Interviewer: The target is the FeS assembly protein IscX from Pseudoalteromonas denitrificans, with this sequence: MRVSIYLLLSIWLATIFTIEDERFRQNNMGLHWTDSFGIAESLCDKYSEQDPSRIRFTQLRNLVLSLDEFDDDPEHCGERVLEAIQQAWIDEVRE

The starting nanobody is: DVQLVESGGGLVQPGGSLRLSCAASESIDSSDDFAWYRQGPGEQRELVAVIYSKGLLDYADSVKGRFTISRDNAKNMVYLLMSNLRPEDTAVYYCNRLASGPWGQGTQVTVSS

Predicted structure:
């Protein structure tokens, strides 16, 4: 059975387009409040000189909202979410 | 690296006002966050106010309602307007990037009668 190179290229292009479209729909909004590990990595990269164990939750909220990668509703922030983000950031700095 | 130079400090009576200035040696990156810190005698440097690139502000509880941070990117300036000053505001004030950067000499603010 011979498969045309144009058929394989078409399958490849459709696959690539489908993968990029799915990633766009899932990730075009960026990081969300529940993405504690991803947020922590971004905080560690951007604010490498800040001590995450001494950050107040109001400041932590503002730091997260200031990340370029962050794209979620500012009002969906809760204490448990901020606690998880802070702990993940502390862990990232130690690692 | 951008060098930051603080100015505008001085001796002021309780209840008085001062505006501190922070001049950048180069154009301020629109993505940079800036902060004012202060260090009193024998104390560790503490964060006083933050201005984020996206326009959010944060203040230490001890200065909230009395201090206002602002920036003018066209002039490469960051400001701290201090009102209703108290003796406990006496410190050397420093401007720096929130992410990182070298410390300047600071500017002395002394609140005393």
């Amino acid at each position: 059975m011979r498969v045309s190179i144009y058929l394989l290229l078409s399958i490849w292009l459709a696959t690539i387009f489908t993968i990029e479209d799915e990633r766009f729909r899932q990730n075009n909004m960026g990081l969300h409040w529940t993405d504690s590990f991803g947020i922590a990595e971004s905080l560690c990269d951007k604010y490498s000189e800040q001590d995450p164990s001494r950050i107040r939750f109001t400041q932590l909220r503002n730091l997260v909202l200031s990340l370029d990668e962050f794209d979620d509703d500012p009002e969906h922030c809760g204490e448990r979410v901020l606690e998880a983000i802070q702990q993940a950031w502390i862990d990232e700095v130690r690692e | 690296d951008v060098q930051l130079v603080e100015s505008g400090g001085g001796l002021v009576q309780p209840g008085g006002s001062l505006r501190l200035s922070c001049a950048a040696s180069e154009s301020i990156d629109s993505s940079d966050d800036f902060a004012w810190y202060r260090q009193g005698p024998g104390e560790q440097r503490e964060l006083v106010a933050v201005i984020y690139s996206k326009g959010l502000l944060d203040y230490a509880d001890s200065v909230k309602g009395r201090f206002t941070i602002s920036r003018d990117n066209a002039k490469n300036m960051v400001y701290l307007l201090m009102s209703n000053l108290r003796p406990e505001d006496t410190a050397v004030y420093y401007c720096n990037r929130l992410a990182s950067g070298p410390w300047g000499q600071g500017t002395q603010v002394t609140v005393s009668s």

Designer: All the structures and outcomes here come from computation, and none has been measured in an experiment.

Interviewer: With residues numbered sequentially along each chain, the first mutant is L98N/A99S, in CDR3. How does it fare?

Designer: It ranks better and becomes the incumbent. Leu98 lay against target Tyr47 and Gln50, with a backbone hydrogen bond to Gln50, whereas Asn98 rests against Lys46 and Tyr47. Ser99, like the alanine before it, only grazes the target. The pose shifts too: binder Ser31 gains a backbone hydrogen bond to Lys46 and binder Asp33 a hydrogen bond to Ser66, while CDR2 loses some packing. Polar side chains may suit this largely polar loop, but neither edit can be credited alone.

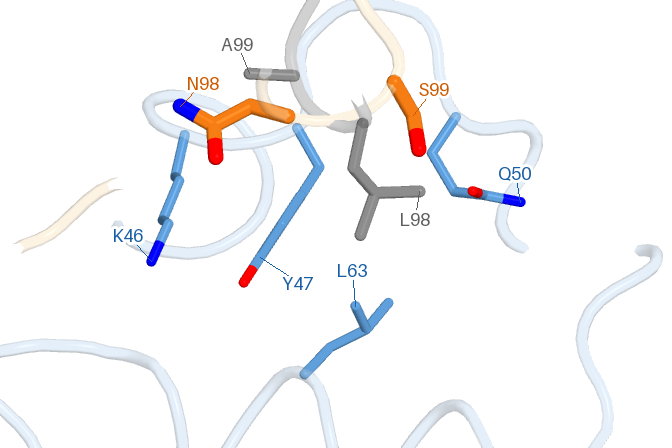
L98N/A99S is shown with target Lys46, Tyr47, Gln50 and Leu63, with old side chains gray, new ones orange and target residues blue. In every panel, a dashed line is a polar contact in that particular model; the text follows the consensus of the predictions, so the two can differ.

Interviewer: What does S30N do in CDR1?

Designer: It is computed to be unfavorable, so Ser30 stays. Neither serine nor asparagine keeps a steady contact with the target here. Nearby, binder Ser31 gains a hydrogen bond to target Asp68, but binder Asp33 and Ser53 lose theirs to target Ser66. That suggests an indirect effect, perhaps through the shape of the loop.

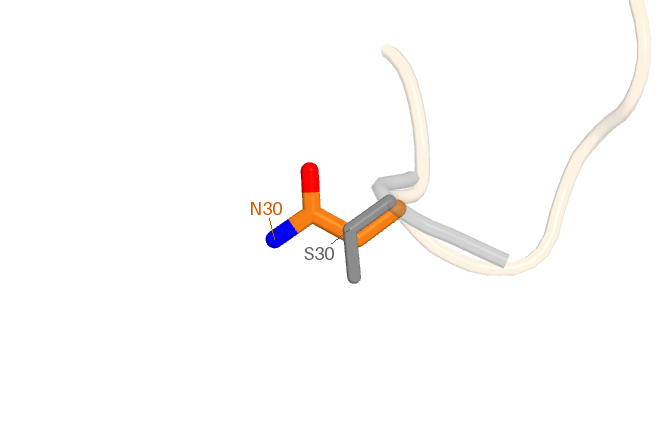
S30N is shown with no target residue close enough to draw.

Interviewer: And S53A, in CDR2?

Designer: This mutant is a better predicted binder and takes over as the incumbent. Ser53 hydrogen-bonded to target Ser66 through both its backbone and its hydroxyl. Ala53 keeps only the backbone bond. A hydroxyl has to shed water to enter an interface, so my inference is that its bonds were not repaying that cost.

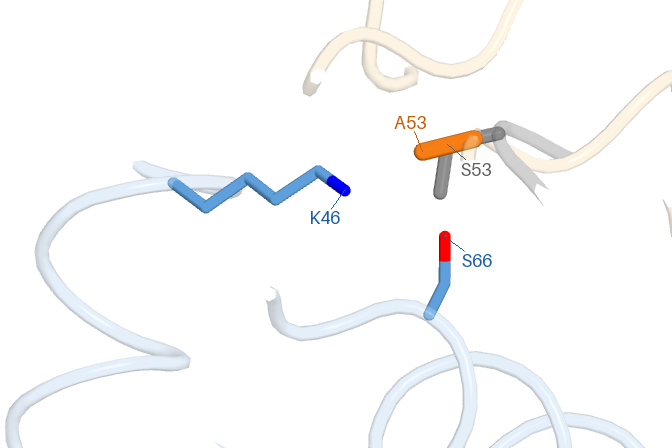
S53A is shown beside target Lys46 and Ser66.

Interviewer: What happens with S30N now that Ala53 is in place?

Designer: It ranks far worse, and the incumbent keeps its serine. Position 30 again has no lasting contact with the target before or after the edit, so the contacts don't explain the drop.

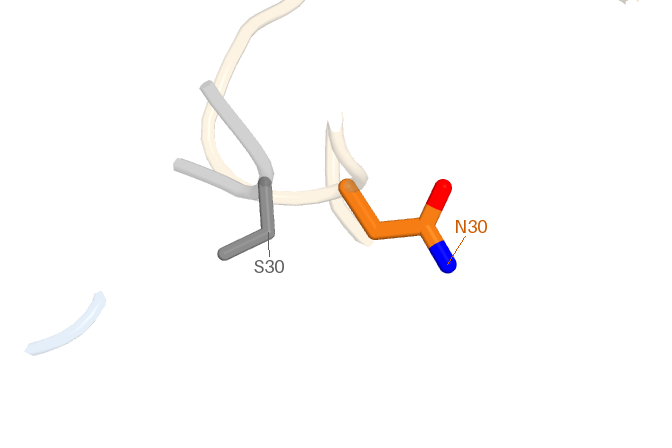
S30N is shown without target residues, as none lies near enough.

Interviewer: How about Y52S, in CDR2?

Designer: The edit is predicted to weaken binding greatly and is dropped. Tyr52 lies against Asn62 and Ser66 on a target helix. With serine there, no reliable pose emerges, so I can't describe new contacts. Presumably a side chain that small cannot replace the broad surface of the ring.

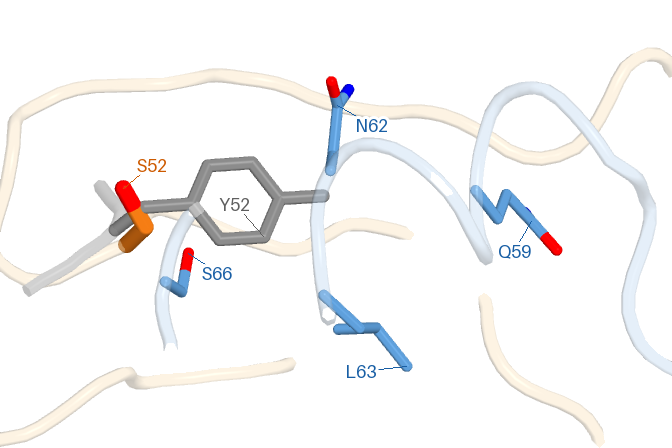
Y52S is shown with target Gln59, Asn62, Leu63 and Ser66.

Interviewer: What comes of D33V, in CDR1?

Designer: It ranks far better, making this the new incumbent. Asp33 formed a salt bridge with target Lys46, hydrogen-bonded to Tyr47 and Ser66, and lay against Tyr47. Val33 gives up the polar bonds and nestles against Tyr47 and Leu63. Around it, binder Ser31 gains a hydrogen bond to Asp68, Ala53 settles against Ser66, and Leu56 reaches Leu65. Binder Tyr52 loses touch with Ser66, and Lys54 loses its bonds to the backbone of target Leu67 and Phe70.

Interviewer: Why would giving up a salt bridge help?

Designer: Burying a carboxylate is costly, even when it has partners. The target's Tyr47 and Leu63 offer a hydrophobic patch, which a compact nonpolar side chain can probably cover without that penalty.

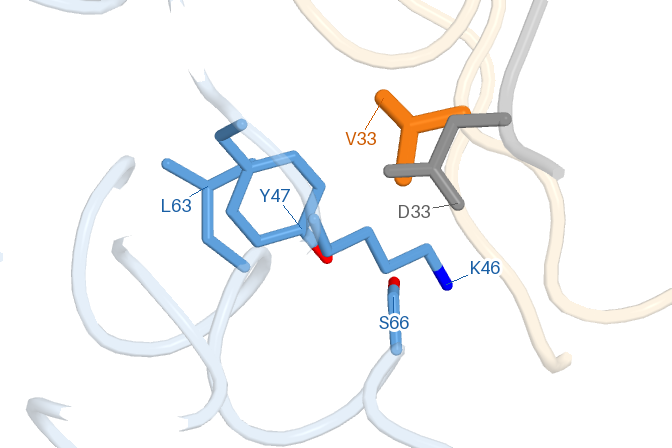
D33V is shown among target Lys46, Tyr47, Leu63 and Ser66.

Interviewer: What about V33D/S99G?

Designer: The pair makes a poorer predicted binder, and neither edit is kept. Asp33 recovers its salt bridge and hydrogen bonds but loses target Leu63, and the surrounding changes that came with valine are reversed. In the incumbent, Ser99 lies against target Tyr47 and Gln50, hydrogen-bonds to Gln50, and pairs its backbone with that of Glu49. Gly99 only skims Glu49 and Gln50. The returning charge fits the earlier result at position 33, though the loosened CDR3 could contribute too.

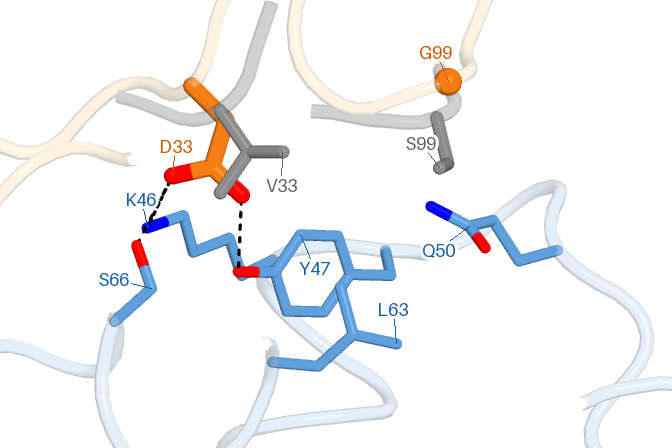
V33D/S99G is shown with target Lys46, Tyr47, Gln50, Leu63 and Ser66.

Interviewer: Where does N98T land?

Designer: Far below the incumbent in the ranking, so Asn98 remains. Asparagine fits against target Lys46 and Tyr47, while the threonine mutant has no dependable placement. Threonine is also small and polar, but it branches next to the backbone and lacks the amide, so shape may matter as much as polarity.

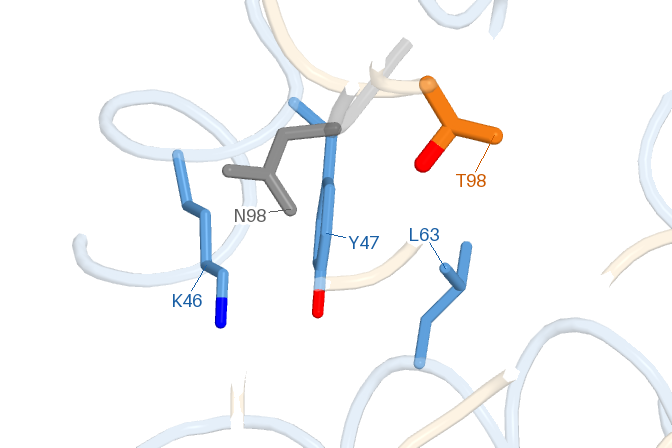
N98T is laid onto the earlier design's pose, near target Lys46, Tyr47 and Leu63.

Interviewer: And V33F/Y52N together?

Designer: That combination is computed to be strongly unfavorable and is set aside. In the incumbent, Val33 touches target Tyr47 and Leu63, and Tyr52 touches Asn62 and that same leucine. The mutant's pose is too uncertain to read. Phenylalanine might crowd the patch, and asparagine might leave the helix uncovered, but their effects can't be separated.

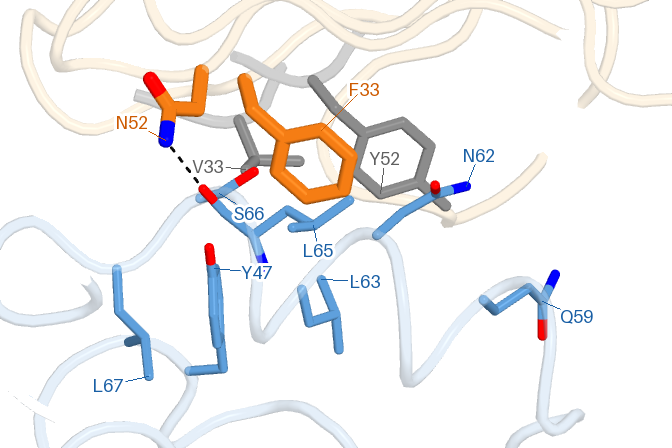
V33F/Y52N is shown with target residues including Tyr47, Asn62, Leu63 and Ser66.

Interviewer: What is the outcome for D58W, in CDR2?

Designer: It is a much poorer predicted binder, so Asp58 stays. The aspartate only brushes target Gln59, yet with tryptophan the complex cannot be placed with confidence. So light a contact doesn't account for the loss, though a bulky ring may fit badly at this polar edge.

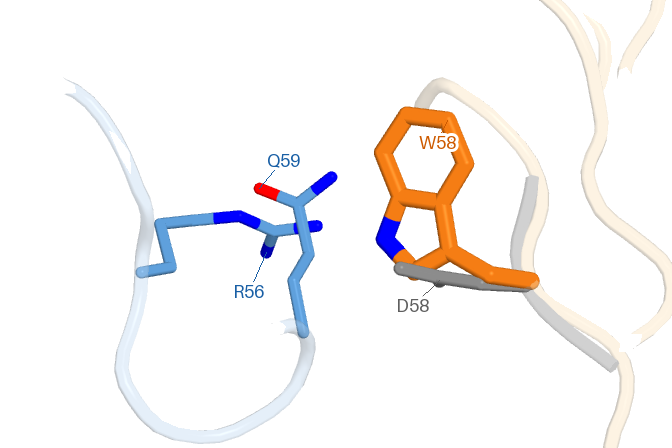
D58W is overlaid on the earlier design's pose, beside target Arg56 and Gln59.

Interviewer: How does A53P compare?

Designer: It ranks worse, and the incumbent holds. Ala53 both touches target Ser66 and makes a backbone hydrogen bond to it. Pro53 keeps the touch but loses the bond, as expected of a residue with no backbone NH. Binder Leu56 also comes away from target Asn62 and Leu65. Taken with S53A, this suggests that the useful polar group here is the backbone.

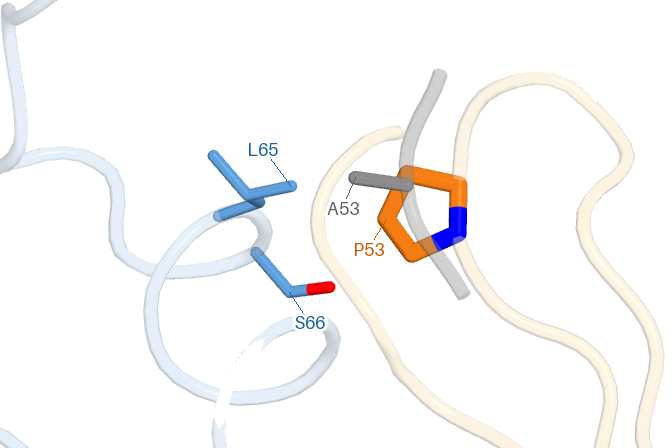
A53P is shown next to target Leu65 and Ser66.

Interviewer: What do the predictions say about Y52F/N98D?

Designer: These edits are predicted to weaken binding sharply, and both are discarded. Tyr52 met target Asn62 and Leu63, and Asn98 met Lys46 and Tyr47, but the mutant yields no trustworthy arrangement. Both edits roughly preserve shape, one removing a hydroxyl and the other adding a negative charge. Either could be responsible, so this doesn't establish that the tyrosine's hydroxyl is needed.

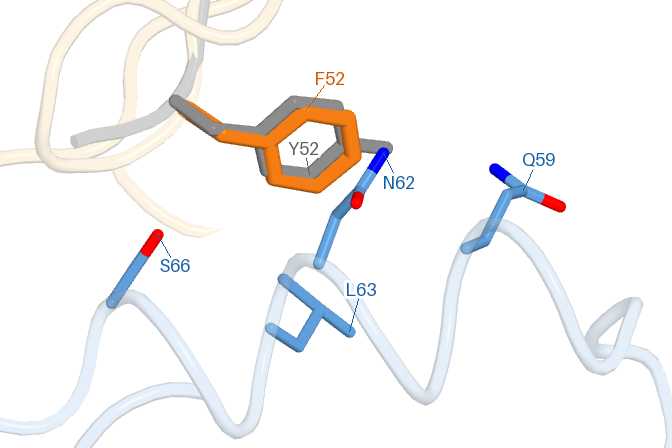
Y52F is laid onto the earlier design's pose, with target Gln59, Asn62, Leu63 and Ser66.

Interviewer: And S100F, in CDR3?

Designer: The computed effect is very unfavorable, so the serine is retained. Ser100 sits only lightly near target Lys46, Ser48 and Glu49. Phe100 does press against Glu49, but binder Ser99 loses its contact with Tyr47 and its backbone bond to Glu49, and framework Trp103 loses its hydrogen bond to Glu49 as well. The ring seems to gain its own contact by displacing its neighbors.

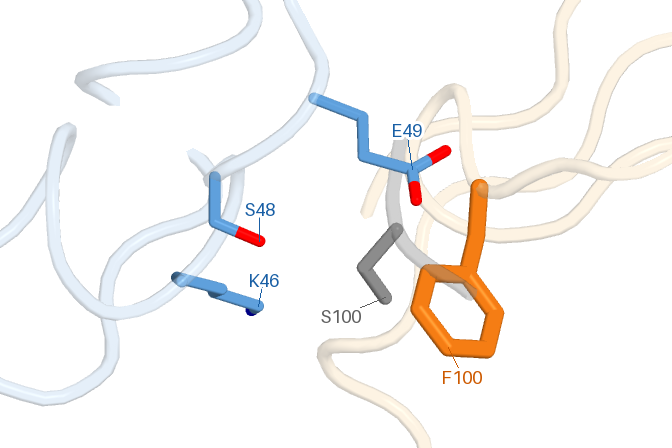
S100F is shown with target Lys46, Ser48 and Glu49.

Interviewer: What does N98R give?

Designer: A mutant that ranks far worse and is not carried forward. Where Asn98 rested against target Lys46 and Tyr47, arginine leaves the binding geometry unresolved. It is much longer and would bring a positive charge near Lys46. Since the neutral threonine also fared badly, I infer a close requirement for fit, beyond any repulsion.

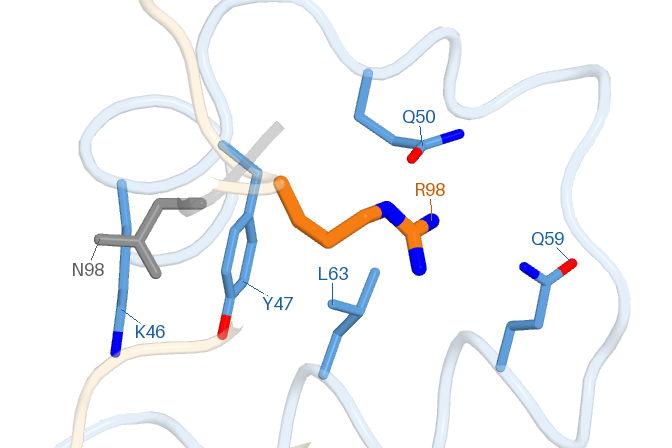
N98R is superimposed on the earlier design's pose, with target Lys46, Tyr47, Gln50, Gln59 and Leu63.

Interviewer: How does D29H/V33L turn out?

Designer: It is a far poorer predicted binder, leaving the incumbent unchanged. Binder Asp29 sat near the like charge of target Asp68, and His29 removes that pairing while making little contact. Leu33 keeps Tyr47 but loses Leu63, and binder Leu56 loses Asn62 and Leu65. The longer leucine may disturb the seating against the helix, but the histidine could share the blame.

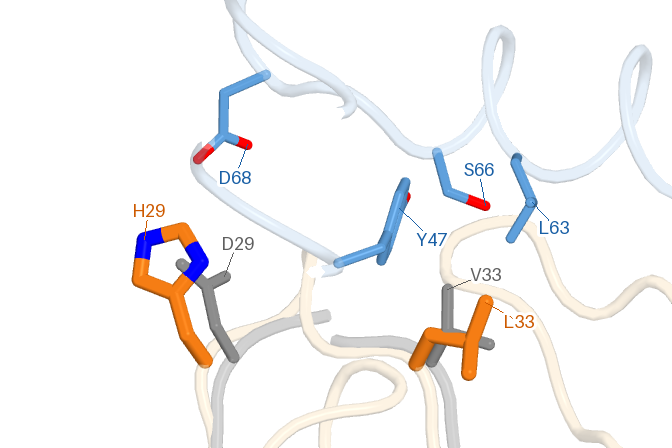
D29H/V33L is shown with target Tyr47, Leu63, Ser66 and Asp68.

Interviewer: And Y52L?

Designer: Binding is predicted to weaken greatly, so Tyr52 stays. Tyrosine covers target Asn62 and Leu63, whereas the leucine mutant finds no convincing pose. Serine fared badly here too, so neither a hydroxyl nor a hydrophobic side chain appears sufficient by itself. The ring's size and flat shape probably matter.

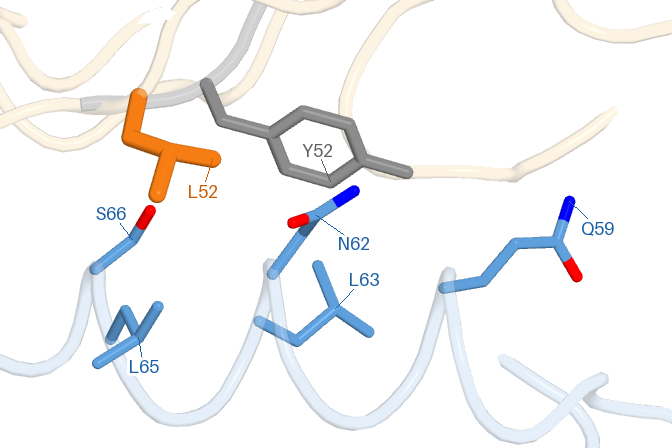
Y52L is shown with target Gln59, Asn62, Leu63, Leu65 and Ser66.

Interviewer: Which design is best overall?

Designer: The one carrying D33V/S53A/L98N/A99S. It ranks far better than the start, and its interface is predicted with confidence. Its sequence is: DVQLVESGGGLVQPGGSLRLSCAASESIDSSDVFAWYRQGPGEQRELVAVIYAKGLLDYADSVKGRFTISRDNAKNMVYLLMSNLRPEDTAVYYCNRNSSGPWGQGTQVTVSS

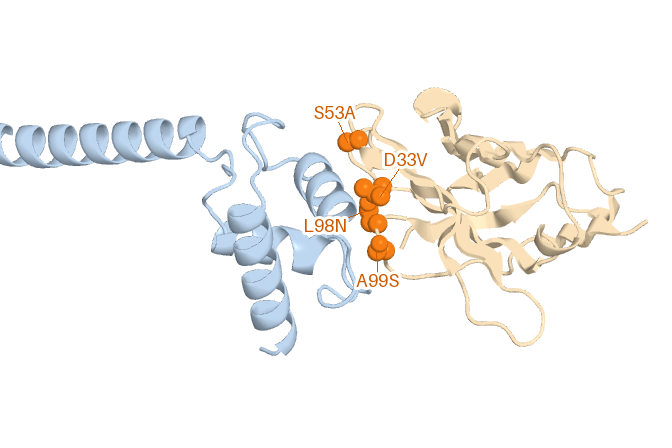
The whole final complex is shown with the target pale blue, the binder pale orange and the side chains that differ from the start as orange spheres.

Interviewer: So what does this target want from a binder?

Designer: The predictions favor a compact hydrophobic residue, valine, at binder position 33, against target Tyr47 and Leu63. Along the target helix, they favor Tyr52 over Asn62 and Leu63, and alanine at 53 with its backbone free to bond to Ser66, while binder Leu56 covers Asn62 and Leu65. Against the target's stretch from Lys46 to Gln50, they favor the neutral, polar pair Asn98 and Ser99, supported by hydrogen bonds from binder Gly101 and Trp103 to Glu49. Binder Ser31 bridges target Lys46 and Asp68.

They disfavor aspartate at binder position 33 despite its salt bridge, serine or leucine at 52, proline at 53, and threonine or arginine at 98. Even at the margins, they argue against bulky aromatics at 58 and 100 and asparagine at 30.